# Mutating an antibody Fv against a DUF5063 domain-containing protein

The target is a DUF5063 domain-containing protein: MSLLDRGESISDEALARALDALAAVYHDTPSGRPSDAEAEPPRDDYRLIRQHVGRIFPDLGLYATADPLEVPNEEALVGDAIDDISDIALDLKEILWRWQNLGADDAIWHFRFGYQTHWGRHLHGLRFYLHAKQF

The starting Fv, numbered sequentially along its heavy (H:) and light (L:) chains, is: VH: QVQLQESGPGLVKPSQTLSLTCSFSGFSLGSSREGVGWIRQPSGKGLEWLAHIYYHRPPLYNPSLKSRLTISKDTSKNQVSLKITSVTAADTAVYFCAHLYGSDTLFHYWGQGTLVTVSS VL: DIQMTQSTSSLSASVGDRVTITCRASQSKENMLNWYQQKPGKAVKLLIYYESILYSGVPSRFSGSGSGTDYTLTISSLQQEDFATYFCQQFLSYRFTFGQGTKLEIK

This is the structural model for those sequences.
């Protein structure tokens, strides 16, 4: 997410707009193909990214969530907005490295794979929290 | 290079608490987005996921067992522990710990497993 | 709940054979199935993720495919080191669900 890369203080509305745009981009991406190369993105220090995200969004916190497919739901789960942003940002940073080093097909494939299996869940949890916080 | 190894008591009596430790190397729970999960396999049966933990997230537990499970971490020792209370013969199994990274929907690297028998 | 069914618990084959192991999910999720290999006394190994993508270092004789709720792992020419137990797995509803396993034995 380009907003996080700039290090600016960002409103909840700007974040929500960026998340909506990001989710929409998923639907416009073609299928890619993962590279056969064994090189992998560098592993970033999560503590540093989380600390940076916390400075940008000092008023975001924990929220209640649940497995939406389990009805009735017997287990309460906890979301973490700063973790959501950090995980989305780190996944996108790794995808950018793949674009630069392994090619566009590999990057697009991992963008779509991450939406389906990781950063997409963080995005939708975070987006629901932002809606509840605003309205 | 990621490596994980389980350790446990081998034998536990019914109604007691089973304690397991996963010692790992090649990653850190303190500085990166990585996690450790626990999976068990009763003799001649399939695999059953128990719990997992990440650096800054609350643990996630198998709902059918959550009242009996506690997962915890010691980032300075590169260890993750699992406790199972009130054990019965149904808890006899080989217990594995395994590594998660990036996508938390699959287990990248596993330990060799440790057998725990619950018997009087 | 998601259930993963491997209807064949044991399969016998010879070195060089083409072997197919099947897995059926109670719910279909596009490309969300993984395959693991287990040998006695050894760490479980990830073979295939996202239905058909080989994990790093896995020989090309392994392949995966799926249609609807039915998924297959194929070994095109069985090698001595491939005799093991194979598990499928999905993550859905914040749970990891594994099949019962298919043991591949020497004929």
């Amino acid at each position: 997410m380009s907003l996080l890369d700039r290090g600016e203080s960002i409103s909840d509305e700007a974040l929500a707009r960026a998340l909506d745009a990001l989710a929409a981009v998923y639907h416009d991406t073609p299928s890619g193909r993962p590279s056969d190369a064994e090189a992998e993105p560098p592993r970033d220090d999560y503590r540093l990214i989380r600390q940076h995200v916390g400075r940008i969004f000092p008023d975001l916190g924990l929220y209640a969530t649940a497995d939406p497919l389990e009805v009735p739901n017997e287990e309460a789960l906890v979301g973490d907005a700063i973790d959501d942003i950090s995980d989305i940002a780190l996944d996108l940073k790794e995808i950018l490295w793949r674009w630069q080093n392994l090619g566009a097909d590999d990057a697009i494939w991992h963008f779509r794979f991450g939406y389906q299996t990781h950063w997409g869940r963080h995005l939708h949890g975070l987006r629901f929290y932002l809606h509840a916080k605003q309205f | 290079q990621v490596q994980l190894q389980e350790s446990g008591p081998g034998l536990v009596k019914p109604s007691q608490t089973l304690s397991l430790t996963c010692s790992f190397s090649g990653f850190s729970l303190g500085s990166s987005r990585e996690g450790v999960g626990w999976i068990r396999q009763p003799s001649g049966k399939g695999l059953e996921w128990l719990a997992h933990i990440y650096y800054h997230r609350p643990p996630l537990y198998n709902p059918s067992l959550k009242s009996r499970l506690t997962i915890s971490k010691d980032t300075s020792k590169n260890q993750v522990s699992l406790k199972i209370t009130s054990v019965t013969a149904a808890d006899t199994a080989v217990y594995f710990c395994a590594h998660l990274y990036g996508s938390d929907t699959l287990f990248h690297y596993w330990g060799q497993g440790t057998l725990v028998t619950v018997s009087s | 709940d998601i259930q993963m069914t491997q209807s064949t618990s044991s399969l016998s084959a010879s070195v060089g054979d083409r072997v197919t192991i099947t897995c059926r999910a109670s719910q279909s999720k596009e490309n969300m199935l993984n395959w693991y290999q287990q040998k006695p006394g050894k760490a479980v190994k990830l073979l295939i993720y996202y239905e058909s993508i080989l994990y790093s270092g896995v020989p090309s004789r392994f392949s995966g495919s799926g249609s609807g709720t039915d998924y297959t792992l194929t070994i095109s020419s069985l090698q001595q080191e491939d005799f093991a137990t194979y598990f499928c797995q999905q993550f859905l509803s914040y749970r990891f669900t594994f099949g019962q396993g298919t043991k591949l034995e020497i004929k």

All structures here, and every judgment of how a mutation affects binding, are computed rather than measured.

## H:Ser103Tyr

What happens to predicted binding with H:Ser103Tyr is that it goes down. In the starting design, this CDR-H3 serine rests against target Phe113. A tyrosine might seem a natural partner for that ring, but the candidate cannot be placed reliably on the target, perhaps because the site lacks room for it. The starting design remains the current lead.

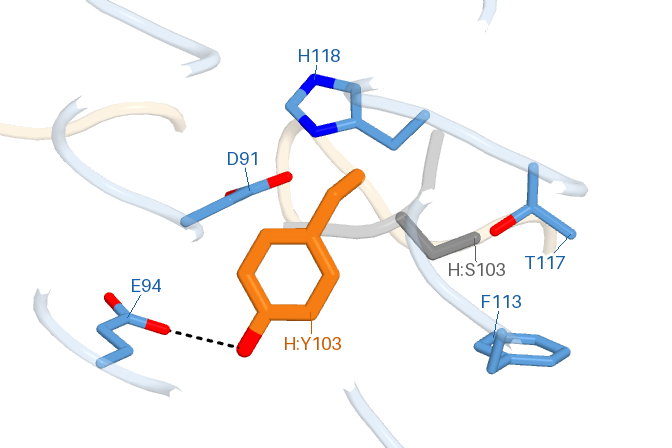
H:Ser103Tyr near target Phe113, Thr117 and His118, with the old side chain in gray, the new one in orange and target residues in blue. Here and below, any dashes link polar atoms that lie close in one sampled model; some don't hold up in repeat predictions, and the text doesn't count them.

## H:His56Tyr + H:Pro58Ser + L:Phe96Trp

With H:His56Tyr + H:Pro58Ser + L:Phe96Trp, predicted binding comes out weaker than for the current lead. Beforehand, H:His56 in CDR-H2 lies against target Tyr46, while nearby H:Pro58 and L:Phe96 in CDR-L3 make no lasting contact. The candidate yields no trustworthy complex, so the loss cannot be traced to any one mutation. The set is dropped.

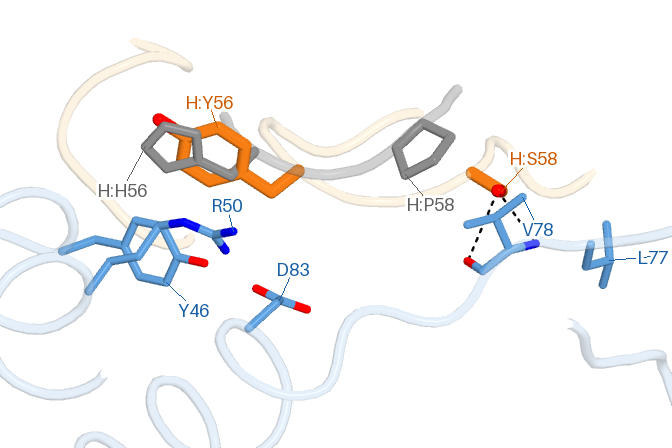
H:His56Tyr and H:Pro58Ser with target Tyr46, Arg50, Leu77, Val78 and Asp83.

## H:Phe27Leu + H:Ser103Asp + L:Tyr49Asn

Think of H:Phe27Leu + H:Ser103Asp + L:Tyr49Asn as a downgrade to predicted binding. In the current lead, H:Phe27 in CDR-H1 grazes target Arg43, H:Ser103 meets target Phe113, and the framework residue L:Tyr49 covers target Trp109 and Phe113. Removing a ring from this aromatic patch and putting a charge beside it could both be costly, but the candidate's placement is too uncertain to tell. None of the three is kept.

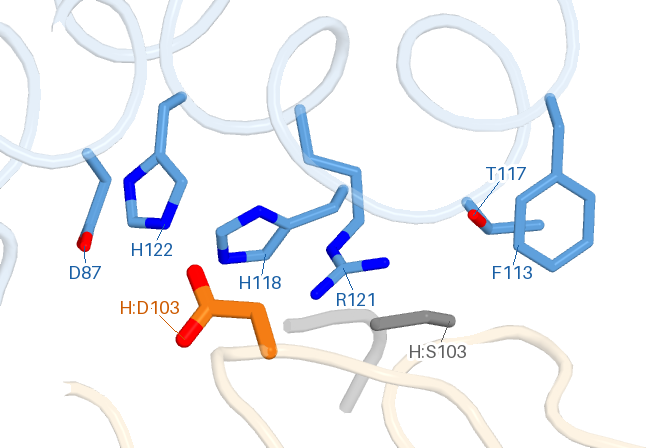
H:Ser103Asp, laid onto the earlier design's pose, with target Phe113, Thr117, His118 and Arg121.

## H:Gly102Lys

The binder bearing H:Gly102Lys is predicted to engage the target far more tightly than the current lead does. Glycine at this CDR-H3 position offers only a backbone hydrogen bond to target His118. Lysine instead packs against target His118 and Asp91 and forms salt bridges with Asp91 and Glu94. The gain plausibly comes from filling space that glycine leaves empty, although this candidate cannot separate the effects of bulk and charge. It becomes the current lead.

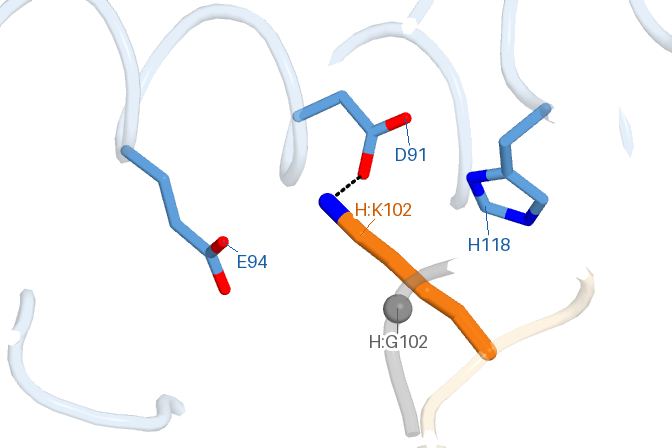
H:Gly102Lys with target Asp91, Glu94 and His118.

## H:Arg33Lys

With H:Arg33Lys, predicted binding goes down sharply. The CDR-H1 arginine forms salt bridges with target Asp87, Asp91 and Glu94, hydrogen-bonds to the Asp87 backbone, and lies against Tyr46 and Leu90. With lysine, no dependable binding mode emerges. Since the charge is unchanged, the site probably relies on arginine's reach and its flat guanidinium group, which can serve several partners at once. The arginine stays.

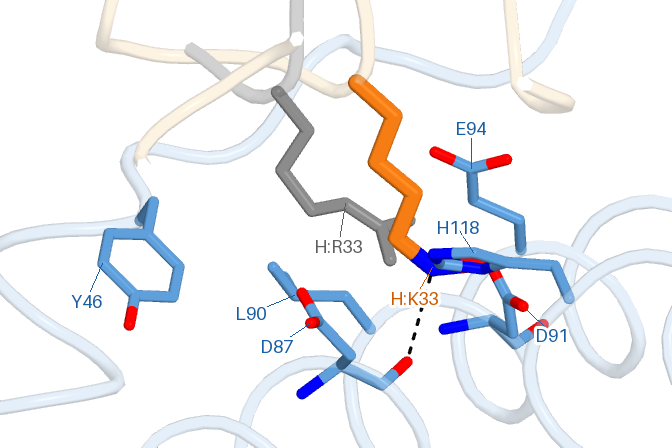
H:Arg33Lys with target Tyr46, Asp87, Leu90, Asp91 and Glu94.

## L:Met32Tyr

With L:Met32Tyr, computed binding comes out weaker than for the current lead. The CDR-L1 methionine sits against target Gln116 and Thr117. Tyrosine keeps both contacts and adds a hydrogen bond to the Gln116 backbone, while H:Ser103 gains one to the Thr117 backbone. Elsewhere, however, H:Tyr55 leaves target Tyr46 and L:Ser93 loses its hydrogen bond to target Asp67. The rigid ring may shift the Fv enough to outweigh its local gains, and the methionine is retained.

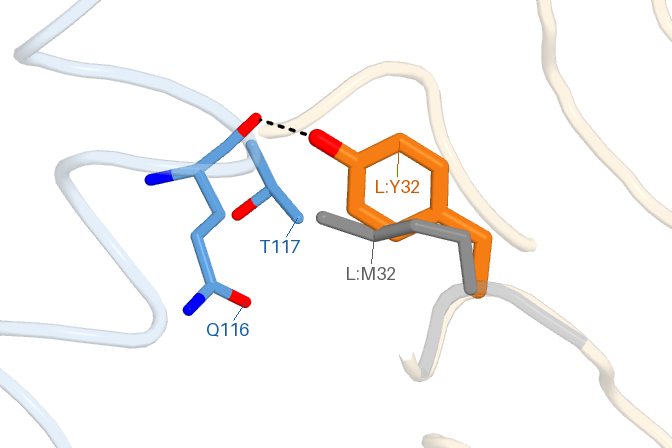
L:Met32Tyr with target Gln116 and Thr117.

## H:Arg57Gln

Think of H:Arg57Gln as a large downgrade to predicted binding. In the current lead, this CDR-H2 arginine hydrogen-bonds to target His122, whereas glutamine only brushes His122 and Asp83. H:Pro58 gains contact with target Val78, and L:Met32 loses target Gln116. The arginine also pairs with target Asp83 and Asp87 in the starting model, which suggests that this acidic surface prefers a long, positive side chain. The mutation is discarded.

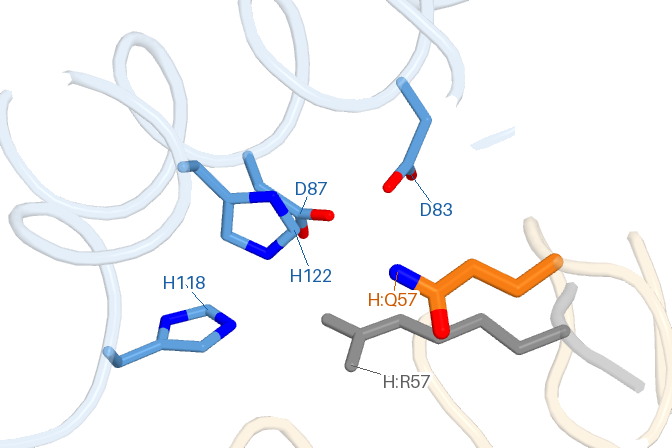
H:Arg57Gln with target Asp83, Asp87, His118 and His122.

## H:Tyr54Arg + H:His56Tyr + H:Pro58Ser

The binder bearing H:Tyr54Arg + H:His56Tyr + H:Pro58Ser is expected to engage the target more tightly than the current lead does. All three lie in CDR-H2. H:Tyr56 keeps the histidine's packing against target Tyr46, Arg50 and Asp83 but gives up its hydrogen bonds to Arg50 and Asp80. H:Ser58, unlike the proline, meets target Leu77 and hydrogen-bonds to the Val78 backbone. Neither H:Tyr54 nor H:Arg54 has a stable partner on the target.

Nearby, H:Ser32 gains hydrogen bonds to target Asp83 and Asp87, and H:Ser31 trades its backbone hydrogen bond with target Tyr46 for packing. H:Tyr55 loses target Tyr46, and L:Ser93 loses target Asp67.

The mutations H:His56Tyr and H:Pro58Ser also appear in the less favorable set with L:Phe96Trp, but both the third mutation and the parent design differ, so no single change can take the credit. All three pass into the current lead.

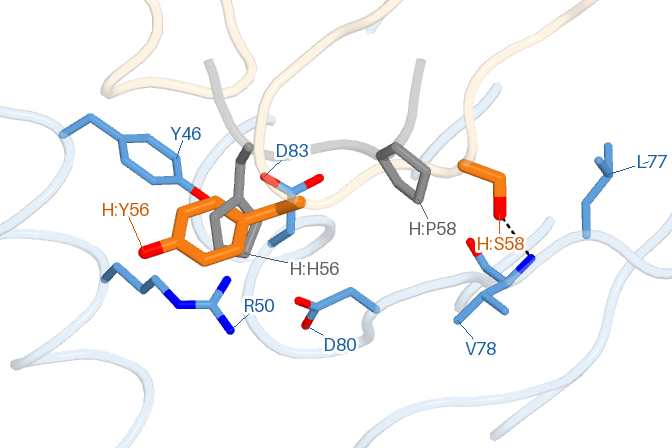
H:His56Tyr and H:Pro58Ser with target Tyr46, Arg50, Leu77, Val78, Asp80 and Asp83.

## H:Arg33Ser + L:Tyr49Trp + L:Phe91His

What happens to modelled binding with H:Arg33Ser + L:Tyr49Trp + L:Phe91His is that it falls. Serine reduces the arginine's network with target Asp87, Leu90, Asp91 and Glu94 to a hydrogen bond with Asp87. L:Trp49 still covers target Trp109 and Phe113, and L:His91 in CDR-L3 hydrogen-bonds to target Arg121, which the phenylalanine hardly reaches. H:Lys102 picks up target Asp91 and H:Ser103 meets target Thr117, while L:Tyr50 loses its packing against target Gln116. The missing arginine is the likeliest cause, though it is not tested alone here. The current lead stands.

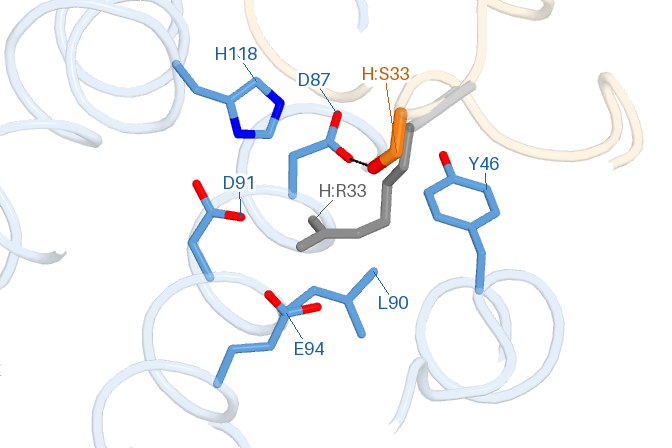
H:Arg33Ser with target Tyr46, Asp87, Leu90, Asp91 and Glu94.

## L:Ser56Tyr

With L:Ser56Tyr, predicted binding comes out about equal to that of the current lead. The CDR-L2 serine has no consistent partner, whereas tyrosine lies against target Glu38 and hydrogen-bonds to it. A bond to this loop residue may be worth little more than the bonds to water that it replaces. The serine is kept.

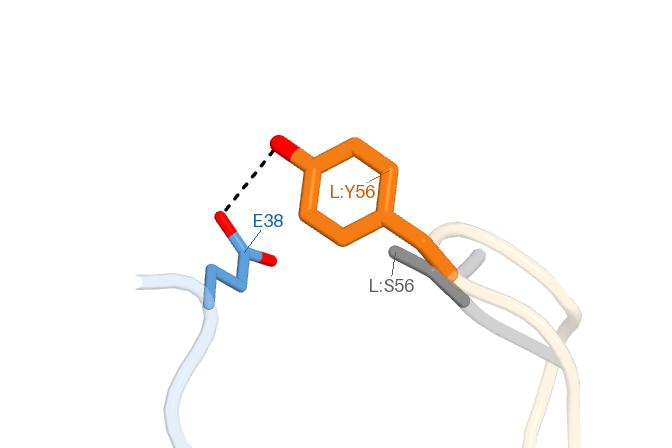
L:Ser56Tyr with target Glu38.

## H:Tyr55Ile

Think of H:Tyr55Ile as an upgrade to predicted binding. In the current lead, this CDR-H2 tyrosine no longer makes a persistent contact with the target, and isoleucine makes none either. The only new contact is between H:Ser32 and target Tyr46. The smaller, branched residue may let neighboring loops settle, but the contacts do not fully explain the gain. The candidate becomes the current lead.

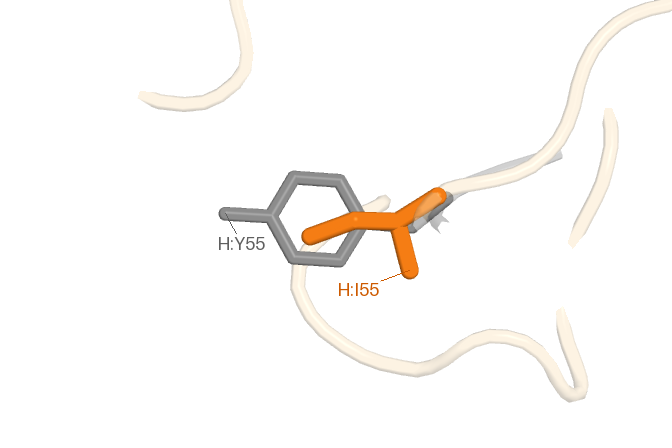
H:Tyr55Ile, with no target residue close enough to be drawn.

## H:Glu34Tyr

The binder bearing H:Glu34Tyr is predicted to engage the target far less tightly than the current lead does. The CDR-H1 glutamate forms a salt bridge with target Arg43, and tyrosine finds no stable contact in its place. H:Ser31 and H:Ser32 lose their packing against target Tyr46, H:Ser32 loses its hydrogen bond to target Asp83, and H:Lys102 comes close to the like charge of target Arg98. New salt bridges from H:Arg54 to target Asp83 and Asp87 do not compensate. The glutamate appears to help anchor its loop, and it stays.

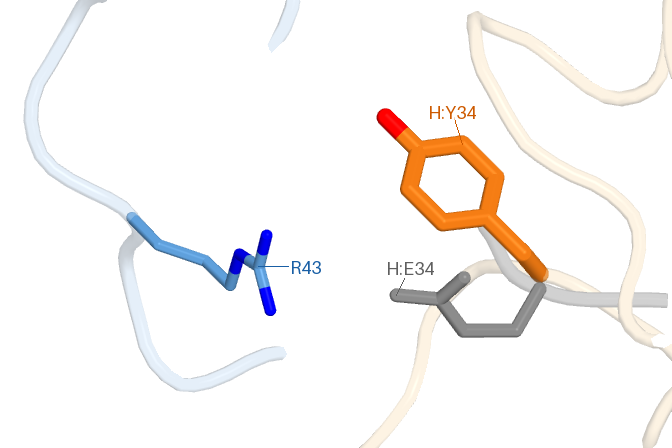
H:Glu34Tyr with target Arg43.

## H:Pro59Ile

With H:Pro59Ile, predicted binding stays about where it is. The CDR-H2 proline only skims target Leu77, and isoleucine holds no contact. H:Leu60 loses its packing against that same leucine, while H:Lys102 gains a salt bridge to target Asp91. These changes may offset each other, or both may be minor. The mutation is not carried forward.

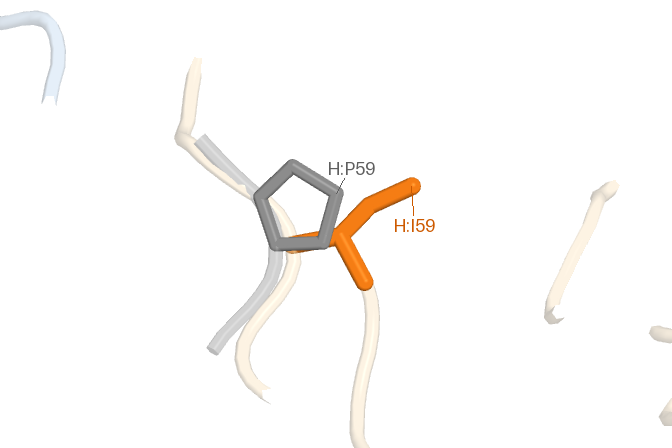
H:Pro59Ile, with no target residue near enough to be shown.

## H:Tyr56Val

With H:Tyr56Val, computed binding comes out roughly level with the current lead. Tyrosine spreads across target Tyr46, Arg50, Asp80 and Asp83, while valine reaches only Asp83. In exchange, H:Ser58 forms a backbone-to-backbone hydrogen bond with target Val78, H:Lys102 pairs with target Asp91, and H:Ser103 meets target Thr117. The ring seems dispensable, perhaps because these adjustments make up for it. The current lead keeps its tyrosine.

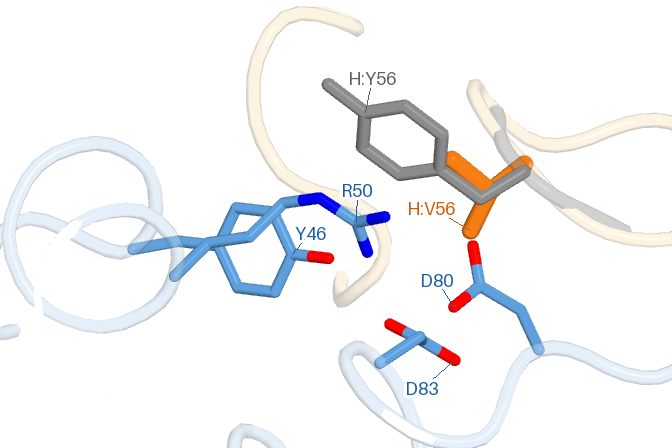
H:Tyr56Val with target Tyr46, Arg50, Asp80 and Asp83.

## L:Ile53Val

Think of L:Ile53Val as a neutral mutation for predicted binding. At this CDR-L2 position, both branched hydrophobic side chains rest against target Pro34 and Trp109, so isoleucine's extra carbon apparently adds little. The current lead is unchanged.

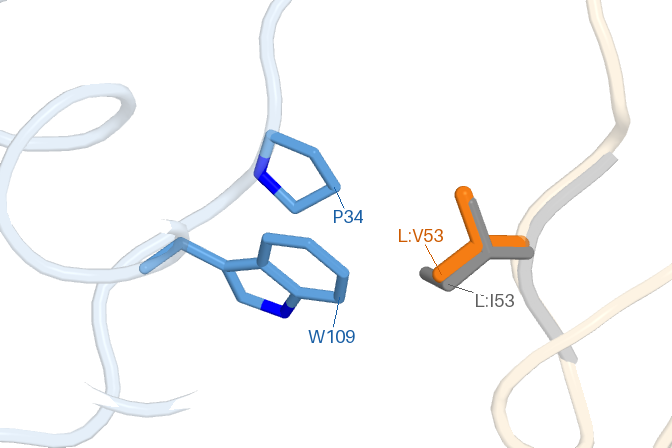
L:Ile53Val with target Pro34 and Trp109.

## H:Lys102Leu

The binder bearing H:Lys102Leu is expected to engage the target about as tightly as the current lead does. Leucine loses the lysine's salt bridge to target Glu94 but preserves its packing against target His118. This suggests that the earlier gain over glycine owes more to filling space than to adding charge. The lysine is retained.

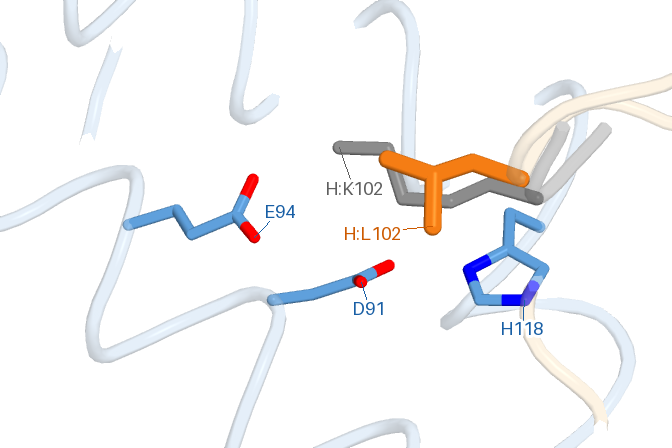
H:Lys102Leu with target Asp91, Glu94 and His118.

## H:Tyr54Arg + H:Tyr55Ile + H:His56Tyr + H:Pro58Ser + H:Gly102Lys

The best design overall carries these five mutations and is predicted to bind far more strongly than the starting Fv, with a confidently modelled interface.

Its sequence is: VH: QVQLQESGPGLVKPSQTLSLTCSFSGFSLGSSREGVGWIRQPSGKGLEWLAHIRIYRSPLYNPSLKSRLTISKDTSKNQVSLKITSVTAADTAVYFCAHLYKSDTLFHYWGQGTLVTVSS VL: DIQMTQSTSSLSASVGDRVTITCRASQSKENMLNWYQQKPGKAVKLLIYYESILYSGVPSRFSGSGSGTDYTLTISSLQQEDFATYFCQQFLSYRFTFGQGTKLEIK

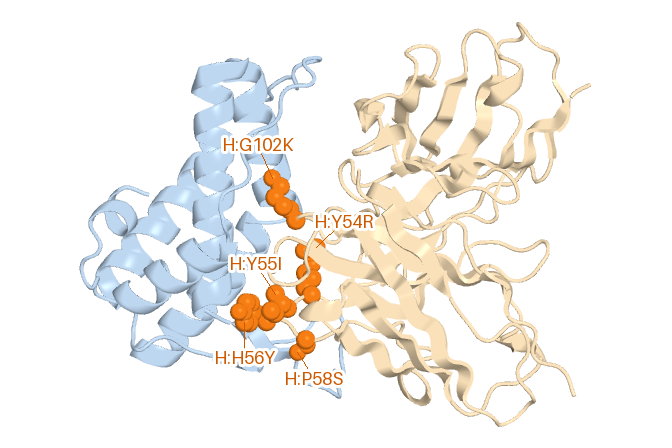
The whole final complex, with the target in pale blue, the binder in pale orange and the side chains that differ from the start as orange spheres.

## What this target wants from a binder

The predictions favor specific charge pairing by the heavy chain: H:Arg33 against target Asp87, Asp91 and Glu94, H:Arg57 against target Asp83 and Asp84, and H:Glu34 against target Arg43. They also favor a substantial side chain in place of H:Gly102, beside target His118, where lysine and leucine serve about equally.

Around these anchors, the best model places L:Tyr49 and L:Tyr50 on target Trp109 and Phe113, with either L:Ile53 or L:Val53 alongside, and flexible L:Met32 on target Gln116 and Thr117. In CDR-H2, H:Arg54, H:Tyr56 and H:Ser58 are favored as a set, although valine can replace the tyrosine, and H:Ile55 is preferred to H:Tyr55.

The predictions argue against disturbing the charged anchors, even by exchanging H:Arg33 for lysine, and against tyrosine in place of H:Ser103 or L:Met32. An added contact, such as that of L:Tyr56 with target Glu38, does not by itself raise predicted binding, so each mutation is best judged by its effect on the whole interface.